The surface this nanobody covers is a mostly helical patch on a post-transcriptional regulator from Bacillota, where exposed aromatic side chains sit among acidic and basic ones. Every structure and outcome here is a computed prediction, with no affinity measurement behind it.

Target: MSGQSEIEDKYIKLAIALKTNQLKREELSSLTYQHVESSLQEHWRFRKPASIHEAVEDIQQLSASDVVAYLSAQAVILGSRMNLNDFDDLFGGDKQ

Starting nanobody: EVQLVESGGGLVQPGGSLRLSCAASGFTLGIVHVGWFRQAPGQEREFVALIKIFSGRTDYEDSAKGRFTISRDNAKNTVYLQMNSLKPEDTGVYFCAARVYDASSGEFYTYWGQGTQVTVSS

Predicted structure:
Amino acid sequence: MSGQSEIEDKYIKLAIALKTNQLKREELSSLTYQHVESSLQEHWRFRKPASIHEAVEDIQQLSASDVVAYLSAQAVILGSRMNLNDFDDLFGGDKQ
Amino acid sequence: EVQLVESGGGLVQPGGSLRLSCAASGFTLGIVHVGWFRQAPGQEREFVALIKIFSGRTDYEDSAKGRFTISRDNAKNTVYLQMNSLKPEDTGVYFCAARVYDASSGEFYTYWGQGTQVTVSS
């Protein structure tokens, strides 16, 4: 994201915030902006978007299951325990 | 820790096909996506393709679209790159890379294979 204008950075952040709200309404109400942003940053380590258009397409294609996979080590644990409190526990760091 | 071993490189004529394999071992449950990168002599390593392990979604750099297919064999912890309609500009060392979540540190790391040579020449 080096060299982008301040306006483009704000637009990408807005797109992430809107996507976060969409995913919260439709799938996972405990999902945060940082969860979605971090998932995109991990994808973008392999392929940096060449334009704001490509970045927005990447944001729009992101699924809740993709976000969850990037936030935890094991899809089986998340799949068997997913709810608001379980999501916070896995991300928030209390270990049992 | 994850180990990656590439195979399937070689010499092929323009228009030919190759199938690269990337076999993963070690703590593979933490792998979130696997990618292929290519490095020609004197060039920086460039992105070719990526597959997200959990969802199966894929991504390609523009010149690979329609010619290359990244895929996964769930039973063997192996990711493939099927390369069709090969061109001389596809020549280079192809590296497999995995982005891995380490629960003990709470951080992601990238693990790389050693690379496999692909040469497209008449």

Numbering runs sequentially along each chain and follows no antibody scheme. All substitutions are in the binder, and each candidate is built on and compared with the working design, meaning the best so far.

The first candidate is H33→K + A97→F + T110→Q. All three original residues, H33 in CDR1 and the others in CDR3, lie against target F46; H33 also touches target E42 and hydrogen-bonds to Y70. The set is predicted to weaken binding severely, leaving no reliable docking geometry. A new charge and bulkier side chains may crowd the F46 ring, though no single substitution can be blamed.

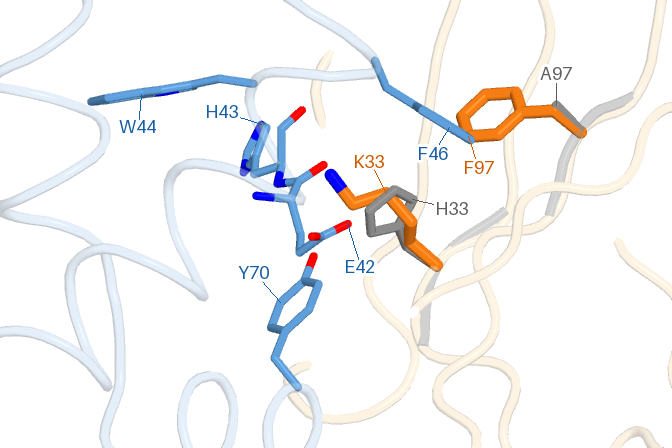
H33→K + A97→F overlaid on the earlier pose, with old side chains gray, new ones orange, and target E42, H43, F46 and Y70 blue. These views use one predicted model apiece and draw its polar contacts as dashes; the text counts only contacts that most of the models share.

K52→N + D59→K changes CDR2. Both original residues hydrogen-bond to target H43, while K52 forms a salt bridge with target D66 and D59 with target R47. Applied to this binder, the pair is predicted to be highly detrimental. No trustworthy complex emerges, plausibly because both charge pairings are removed and a lysine would now face R47.

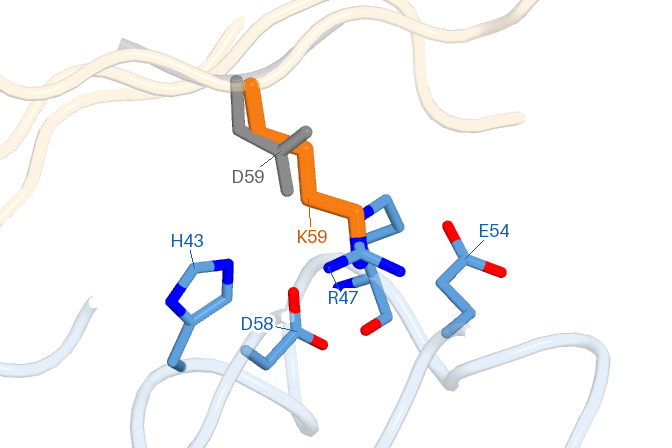
D59→K overlaid on the earlier pose, near target H43, R47 and D58.

K52→R + F54→L alters the lysine that meets target H43, D66 and Y70, plus a CDR2 phenylalanine resting on target A69. Carrying these, the binder is expected to interact far more weakly than the working design. Its placement is uncertain. Arginine keeps the charge, so one possibility is that its broad guanidinium group fits poorly beside H43.

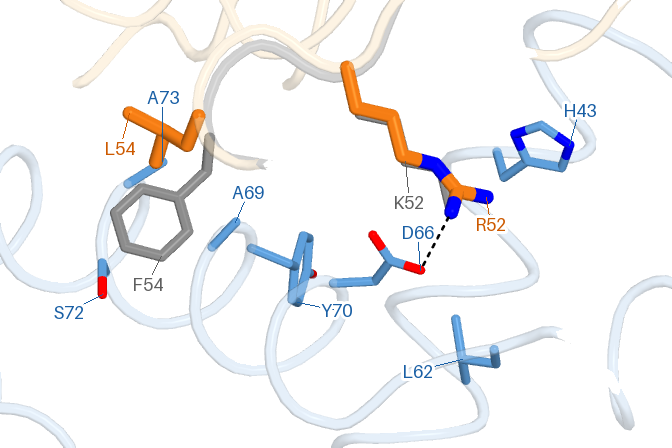
K52→R + F54→L with target H43, D66, A69 and Y70.

K52→W + R99→W + F108→N replaces that lysine along with two CDR3 residues: R99, paired with target E42 and touching F46, and F108, which lies on target E42 and Y70. Predicted binding moves steeply downward, and the model cannot settle on an arrangement. Two large indoles may be hard to accommodate where flexible, charged chains sat.

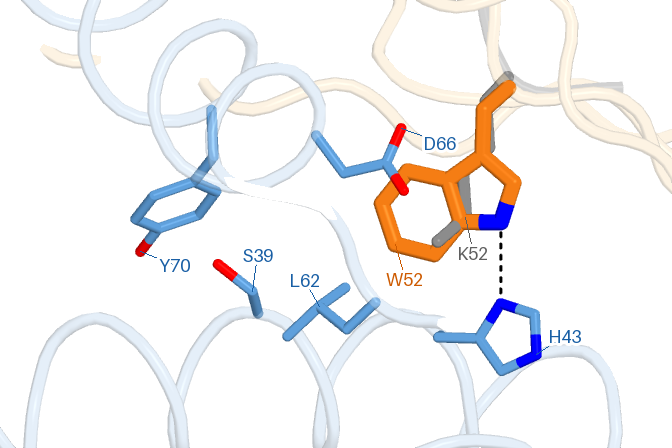
K52→W with target S39, H43, D66 and Y70.

In R57→S + S104→A, the CDR2 arginine starts out salt-bridged to target D66, while S104 in CDR3 has no consistent partner. Of the two designs, the better predicted binder is the working design, by a wide margin. The variant has no dependable pose. Losing the bridge could matter in this background, but the contacts do not explain so large a drop.

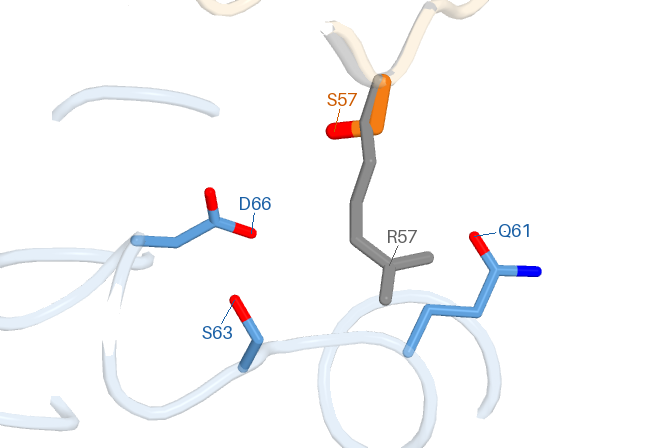
R57→S overlaid on the earlier pose, near target Q61, S63 and D66.

L29→H + R57→Y + F108→N spans all three loops. L29 makes no lasting target contact, R57 pairs with target D66, and F108 covers target E42 and Y70. The combination sharply weakens computed binding, and no new contacts can be trusted. A bulky ring near D66, lost CDR3 packing or a reshaped CDR1 could each contribute.

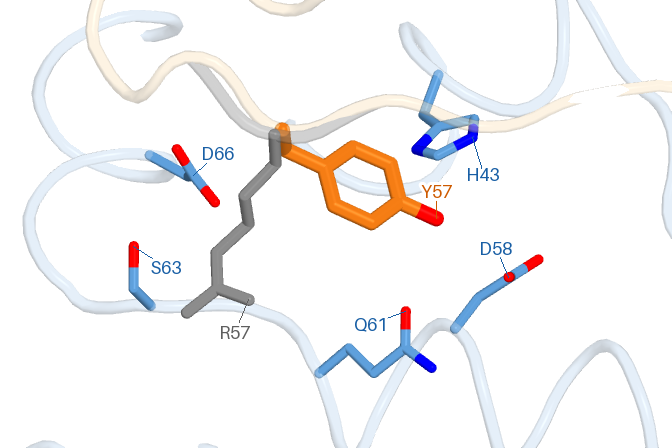
R57→Y overlaid on the earlier pose, near target H43, D58 and D66.

H33→R + R57→G + R99→Q replaces the histidine lying among target E42, F46 and Y70, and the arginines paired with target D66 and E42. These changes are predicted to be very harmful to binding. The complex is unresolved; my guess is that arginine is too long for position 33, with the lost charge pairs perhaps adding to the cost.

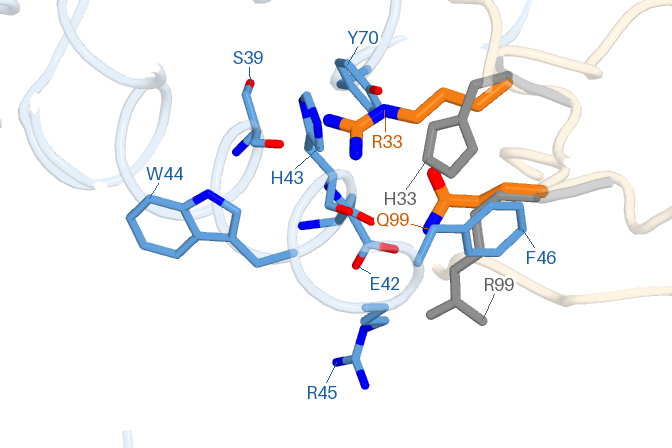
H33→R + R99→Q overlaid on the earlier pose, near target E42, R45, F46 and Y70.

H33→I + L50→W changes two neighbors of target F46, with L50 in CDR2 also touching target H43. With this pair, the modelled interaction is much weaker than the working design's. No convincing pose remains. Tryptophan probably overfills the leucine's space, and isoleucine cannot make a side-chain hydrogen bond as histidine does.

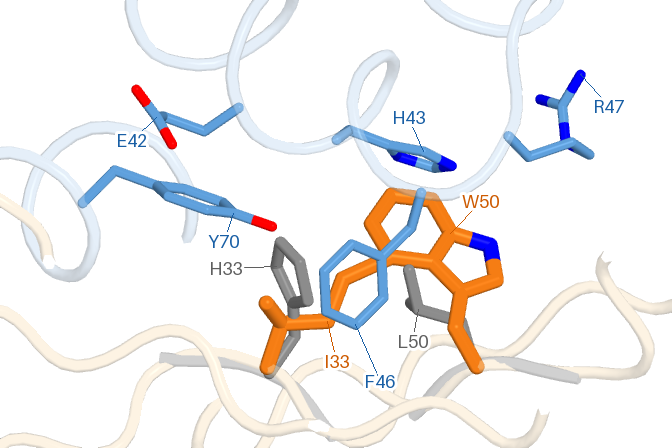
H33→I + L50→W overlaid on the earlier pose, near target E42, H43, F46 and Y70.

K52→Q + D59→W returns to the residues that hold target H43 and pair with target D66 and R47. The predicted direction for binding is sharply down, without a credible bound geometry. As with the earlier substitutions at this pair, the likely cost is disruption of the polar network around H43.

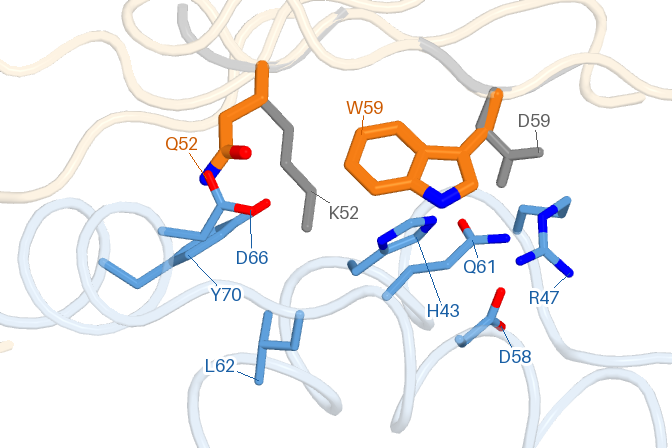
K52→Q + D59→W overlaid on the earlier pose, near target H43, R47 and D66.

V32→I + A103→S enlarges a CDR1 valine that touches target Y70 and adds a hydroxyl to a CDR3 alanine with no regular contact. Between this variant and the working design, the prediction favors the variant. I32 reaches target E42 as well as Y70, and S103 grazes target I77. Binder H33 leaves Y70 and hydrogen-bonds to the E42 backbone. The gain may come from this resettling of CDR1, although neither substitution is tested alone. Both carry forward.

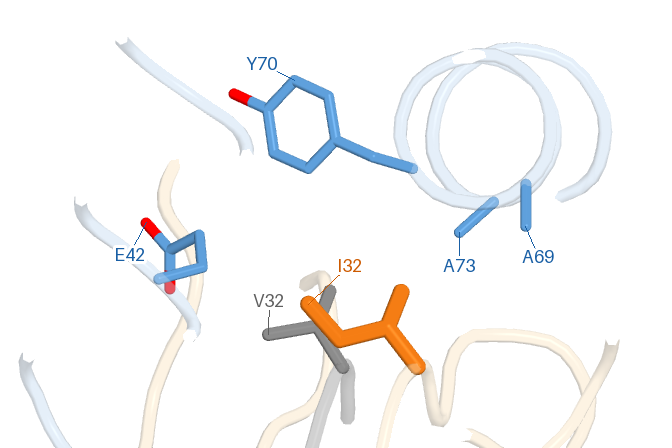
V32→I with target E42, A69, Y70 and A73.

L50→I + K52→R + D59→G alters three residues around target H43, which also touch target F46, D66 and R47, respectively. On the updated binder, the set is predicted to be strongly detrimental, and the docking becomes unreliable. Glycine removes the carboxylate that pairs with R47, and even the two conservative swaps change shape at what seems to be a tight site.

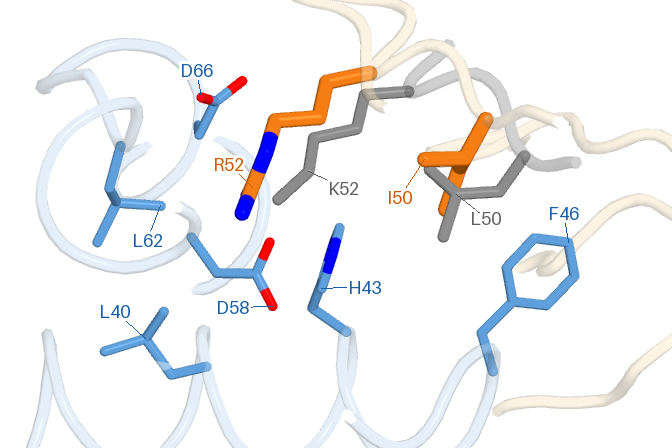
L50→I + K52→R with target H43, F46, D58 and D66.

Next comes H33→Q + R99→L + F108→P. H33 bonds to the target E42 backbone and touches F46; R99 pairs with target E42 but lies near the positive R45; F108 contacts target E42, Y70, A73 and Q74. Carrying all three, the binder forms a stronger predicted interaction than the working design does.

Q33 preserves the histidine's contacts, L99 rests against target E42, R45 and F46, and P108 meets R45. Binder Y101 gains a hydrogen bond to target E42 and binder F54 reaches target A73, while K52 loses its hydrogen bond to target H43. Plausibly, leucine keeps the useful nonpolar packing without repelling R45, while tyrosine takes over as the polar partner of E42. All three substitutions are kept.

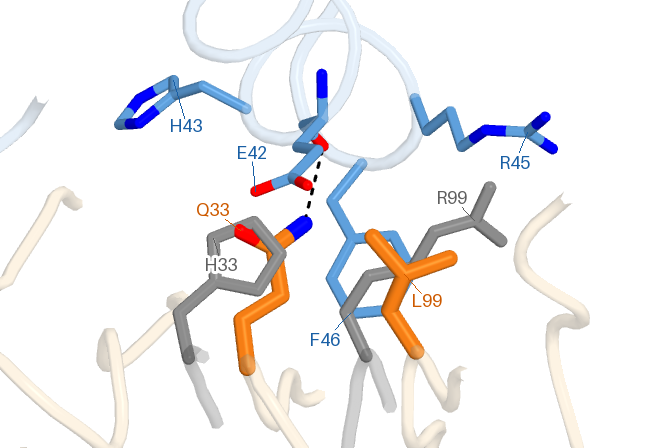
H33→Q + R99→L with target E42, H43, R45 and F46.

F54→L + L99→K changes the ring lying on target A69 and A73 and the leucine against target E42, R45 and F46. Expected binding heads steeply downward, with no well-defined complex. Lysine brings positive charge back beside R45, which is a reasonable suspect, though its effect is not isolated.

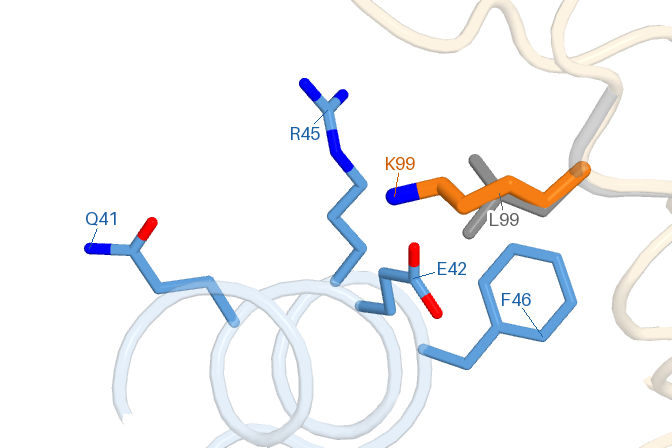
L99→K overlaid on the earlier pose, near target E42, R45 and F46.

D59→S + Y101→W replaces the aspartate holding target H43 and R47 and the CDR3 tyrosine that hydrogen-bonds to target E42 and Q74 and touches I77. Of the two designs, the working design is by far the better predicted binder. S59 only brushes H43 and R47. W101 spreads across target Y70, A73, Q74 and I77 and bonds to the Y70 backbone, but no longer engages E42. Broader packing apparently cannot repay the lost polar interactions, even with K52 bonding to target H43 again.

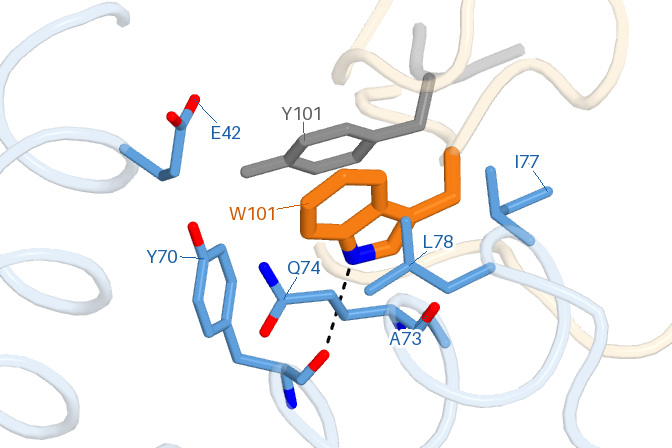
Y101→W with target E42, Y70, A73, Q74 and I77.

R57→G + Y101→G removes the side chain paired with target D66 and the one reaching target E42, Q74 and I77. This weakens predicted binding, though less drastically than the previous candidate. G57 has no stable contact, G101 just skims I77, and binder F27 picks up target S80. The missing interactions, and perhaps looser loops, would account for the decline.

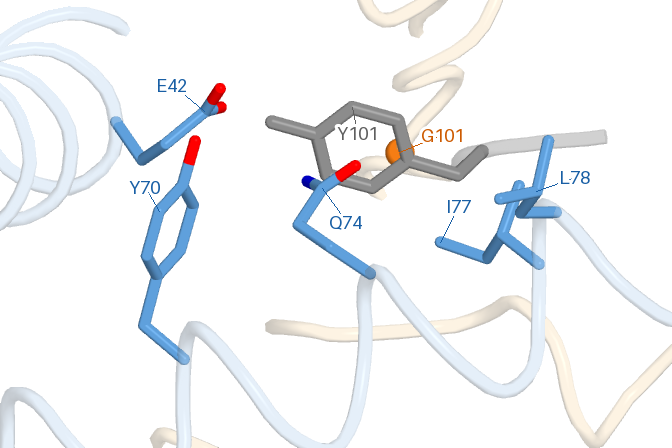
Y101→G with target E42, Y70, Q74 and I77.

D59→Y + L99→W puts aromatics where aspartate meets target H43 and R47 and leucine meets target E42, R45 and F46. The pair is predicted to be very damaging to binding. The binder cannot be placed with confidence; likely causes are the lost R47 salt bridge and excess bulk beside F46.

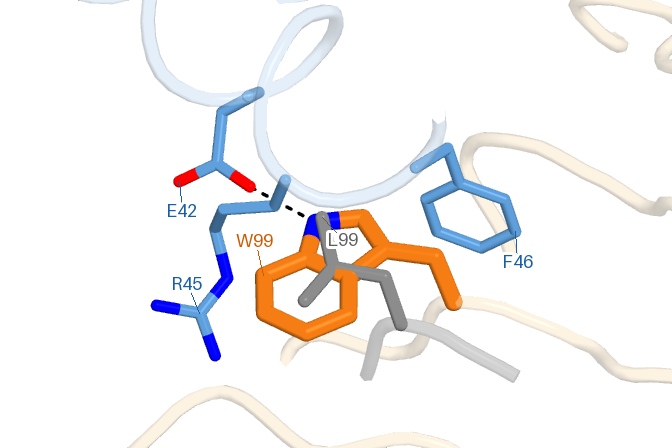
L99→W with target E42, R45 and F46.

L50→K + F54→M + Y101→W changes the leucine on target H43 and F46, the phenylalanine on target A69 and A73, and the tyrosine bonded to target E42 and Q74. So modified, the binder has a far weaker computed interaction than the working design, and no clear pose. Burying a charge at position 50 could be costly, as could losing the tyrosine hydroxyl.

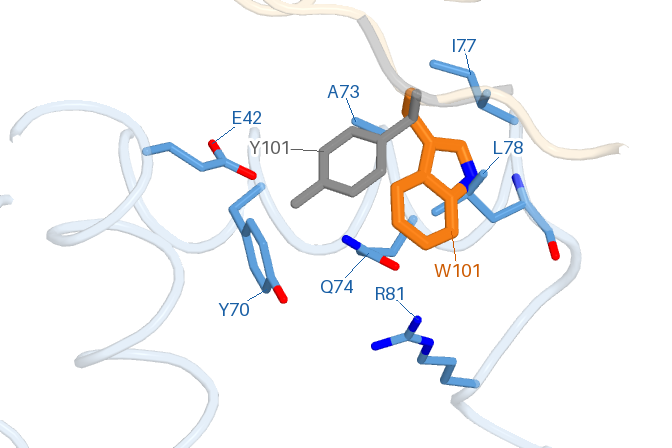
Y101→W overlaid on the earlier pose, near target E42, Y70, Q74 and I77.

F54→L + R57→S shrinks two CDR2 residues, the first resting on target A69 and A73, the second salt-bridged to target D66. The predicted direction for binding is upward. L54 keeps A69, S57 hydrogen-bonds to D66, and K52 regains its hydrogen bond to target H43, while I32 loses touch with target E42.

Smaller side chains may let CDR2 seat more comfortably. Each of these substitutions appeared earlier in much poorer candidates, so their effect presumably depends on the background or the accompanying changes. Both join the working design.

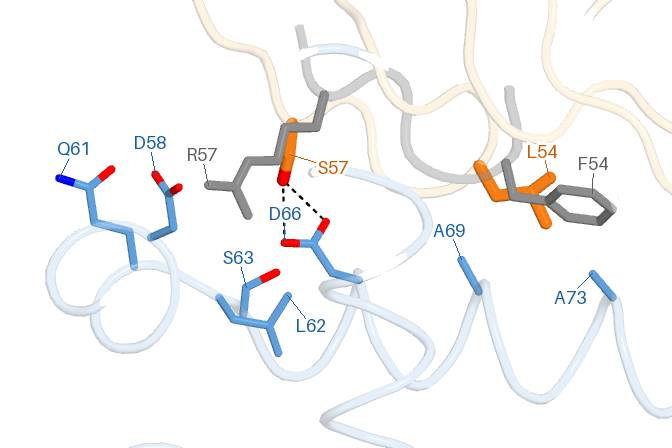
F54→L + R57→S with target S63, D66, A69 and A73.

L50→Q + Y101→F alters the leucine against target H43 and F46 and the tyrosine that bonds to target E42 and touches I77. Modelled binding falls a long way, leaving no dependable structure. Glutamine puts a polar group in a nonpolar contact and phenylalanine lacks the hydroxyl for E42, so either could be responsible.

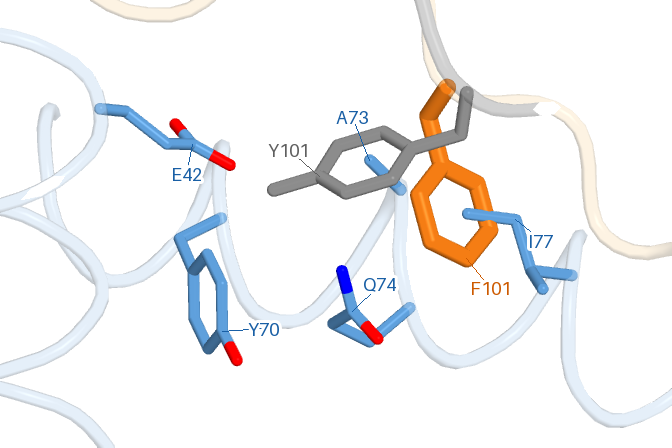
Y101→F overlaid on the earlier pose, near target E42, Q74 and I77.

The best design overall carries V32→I + H33→Q + F54→L + R57→S + R99→L + A103→S + F108→P. It is predicted to bind far better than the starting nanobody, with moderate confidence in the modelled interface.

Final nanobody: EVQLVESGGGLVQPGGSLRLSCAASGFTLGIIQVGWFRQAPGQEREFVALIKILSGSTDYEDSAKGRFTISRDNAKNTVYLQMNSLKPEDTGVYFCAALVYDSSSGEPYTYWGQGTQVTVSS

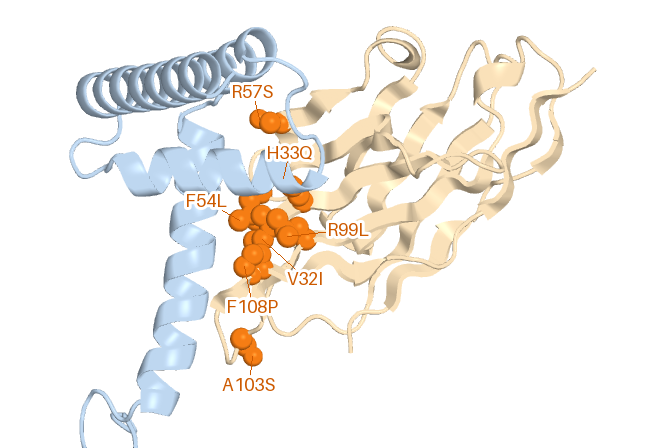
The whole final complex, with the target pale blue, the binder pale orange and side chains that differ from the start as orange spheres.

For this target, the predictions favor a close-fitting, uncharged enclosure around target F46, built from binder Q33, L50, A97, L99 and T110 together with framework F37 and F47. Position 33 suits a modest side chain that can hydrogen-bond to the target E42 backbone, and position 50 does best as leucine. Next to this, binder K52 and D59 hold target H43, with D59 also pairing with target R47. Every candidate that changes 50, 52 or 59 fares much worse, though always with other substitutions present.

Around that core, the favored design offers target D66 small hydrogen-bonding serines at 55 and 57, and target A69 a leucine at 54. It meets target R45 with uncharged L99 and P108, and uses Y101 to bond to target E42 while resting on I77. The predictions argue against added bulk or charge around F46, giving up the acid at 59 and removing the hydroxyl at 101. Because the substitutions all come in groups, these preferences are best supported in combination.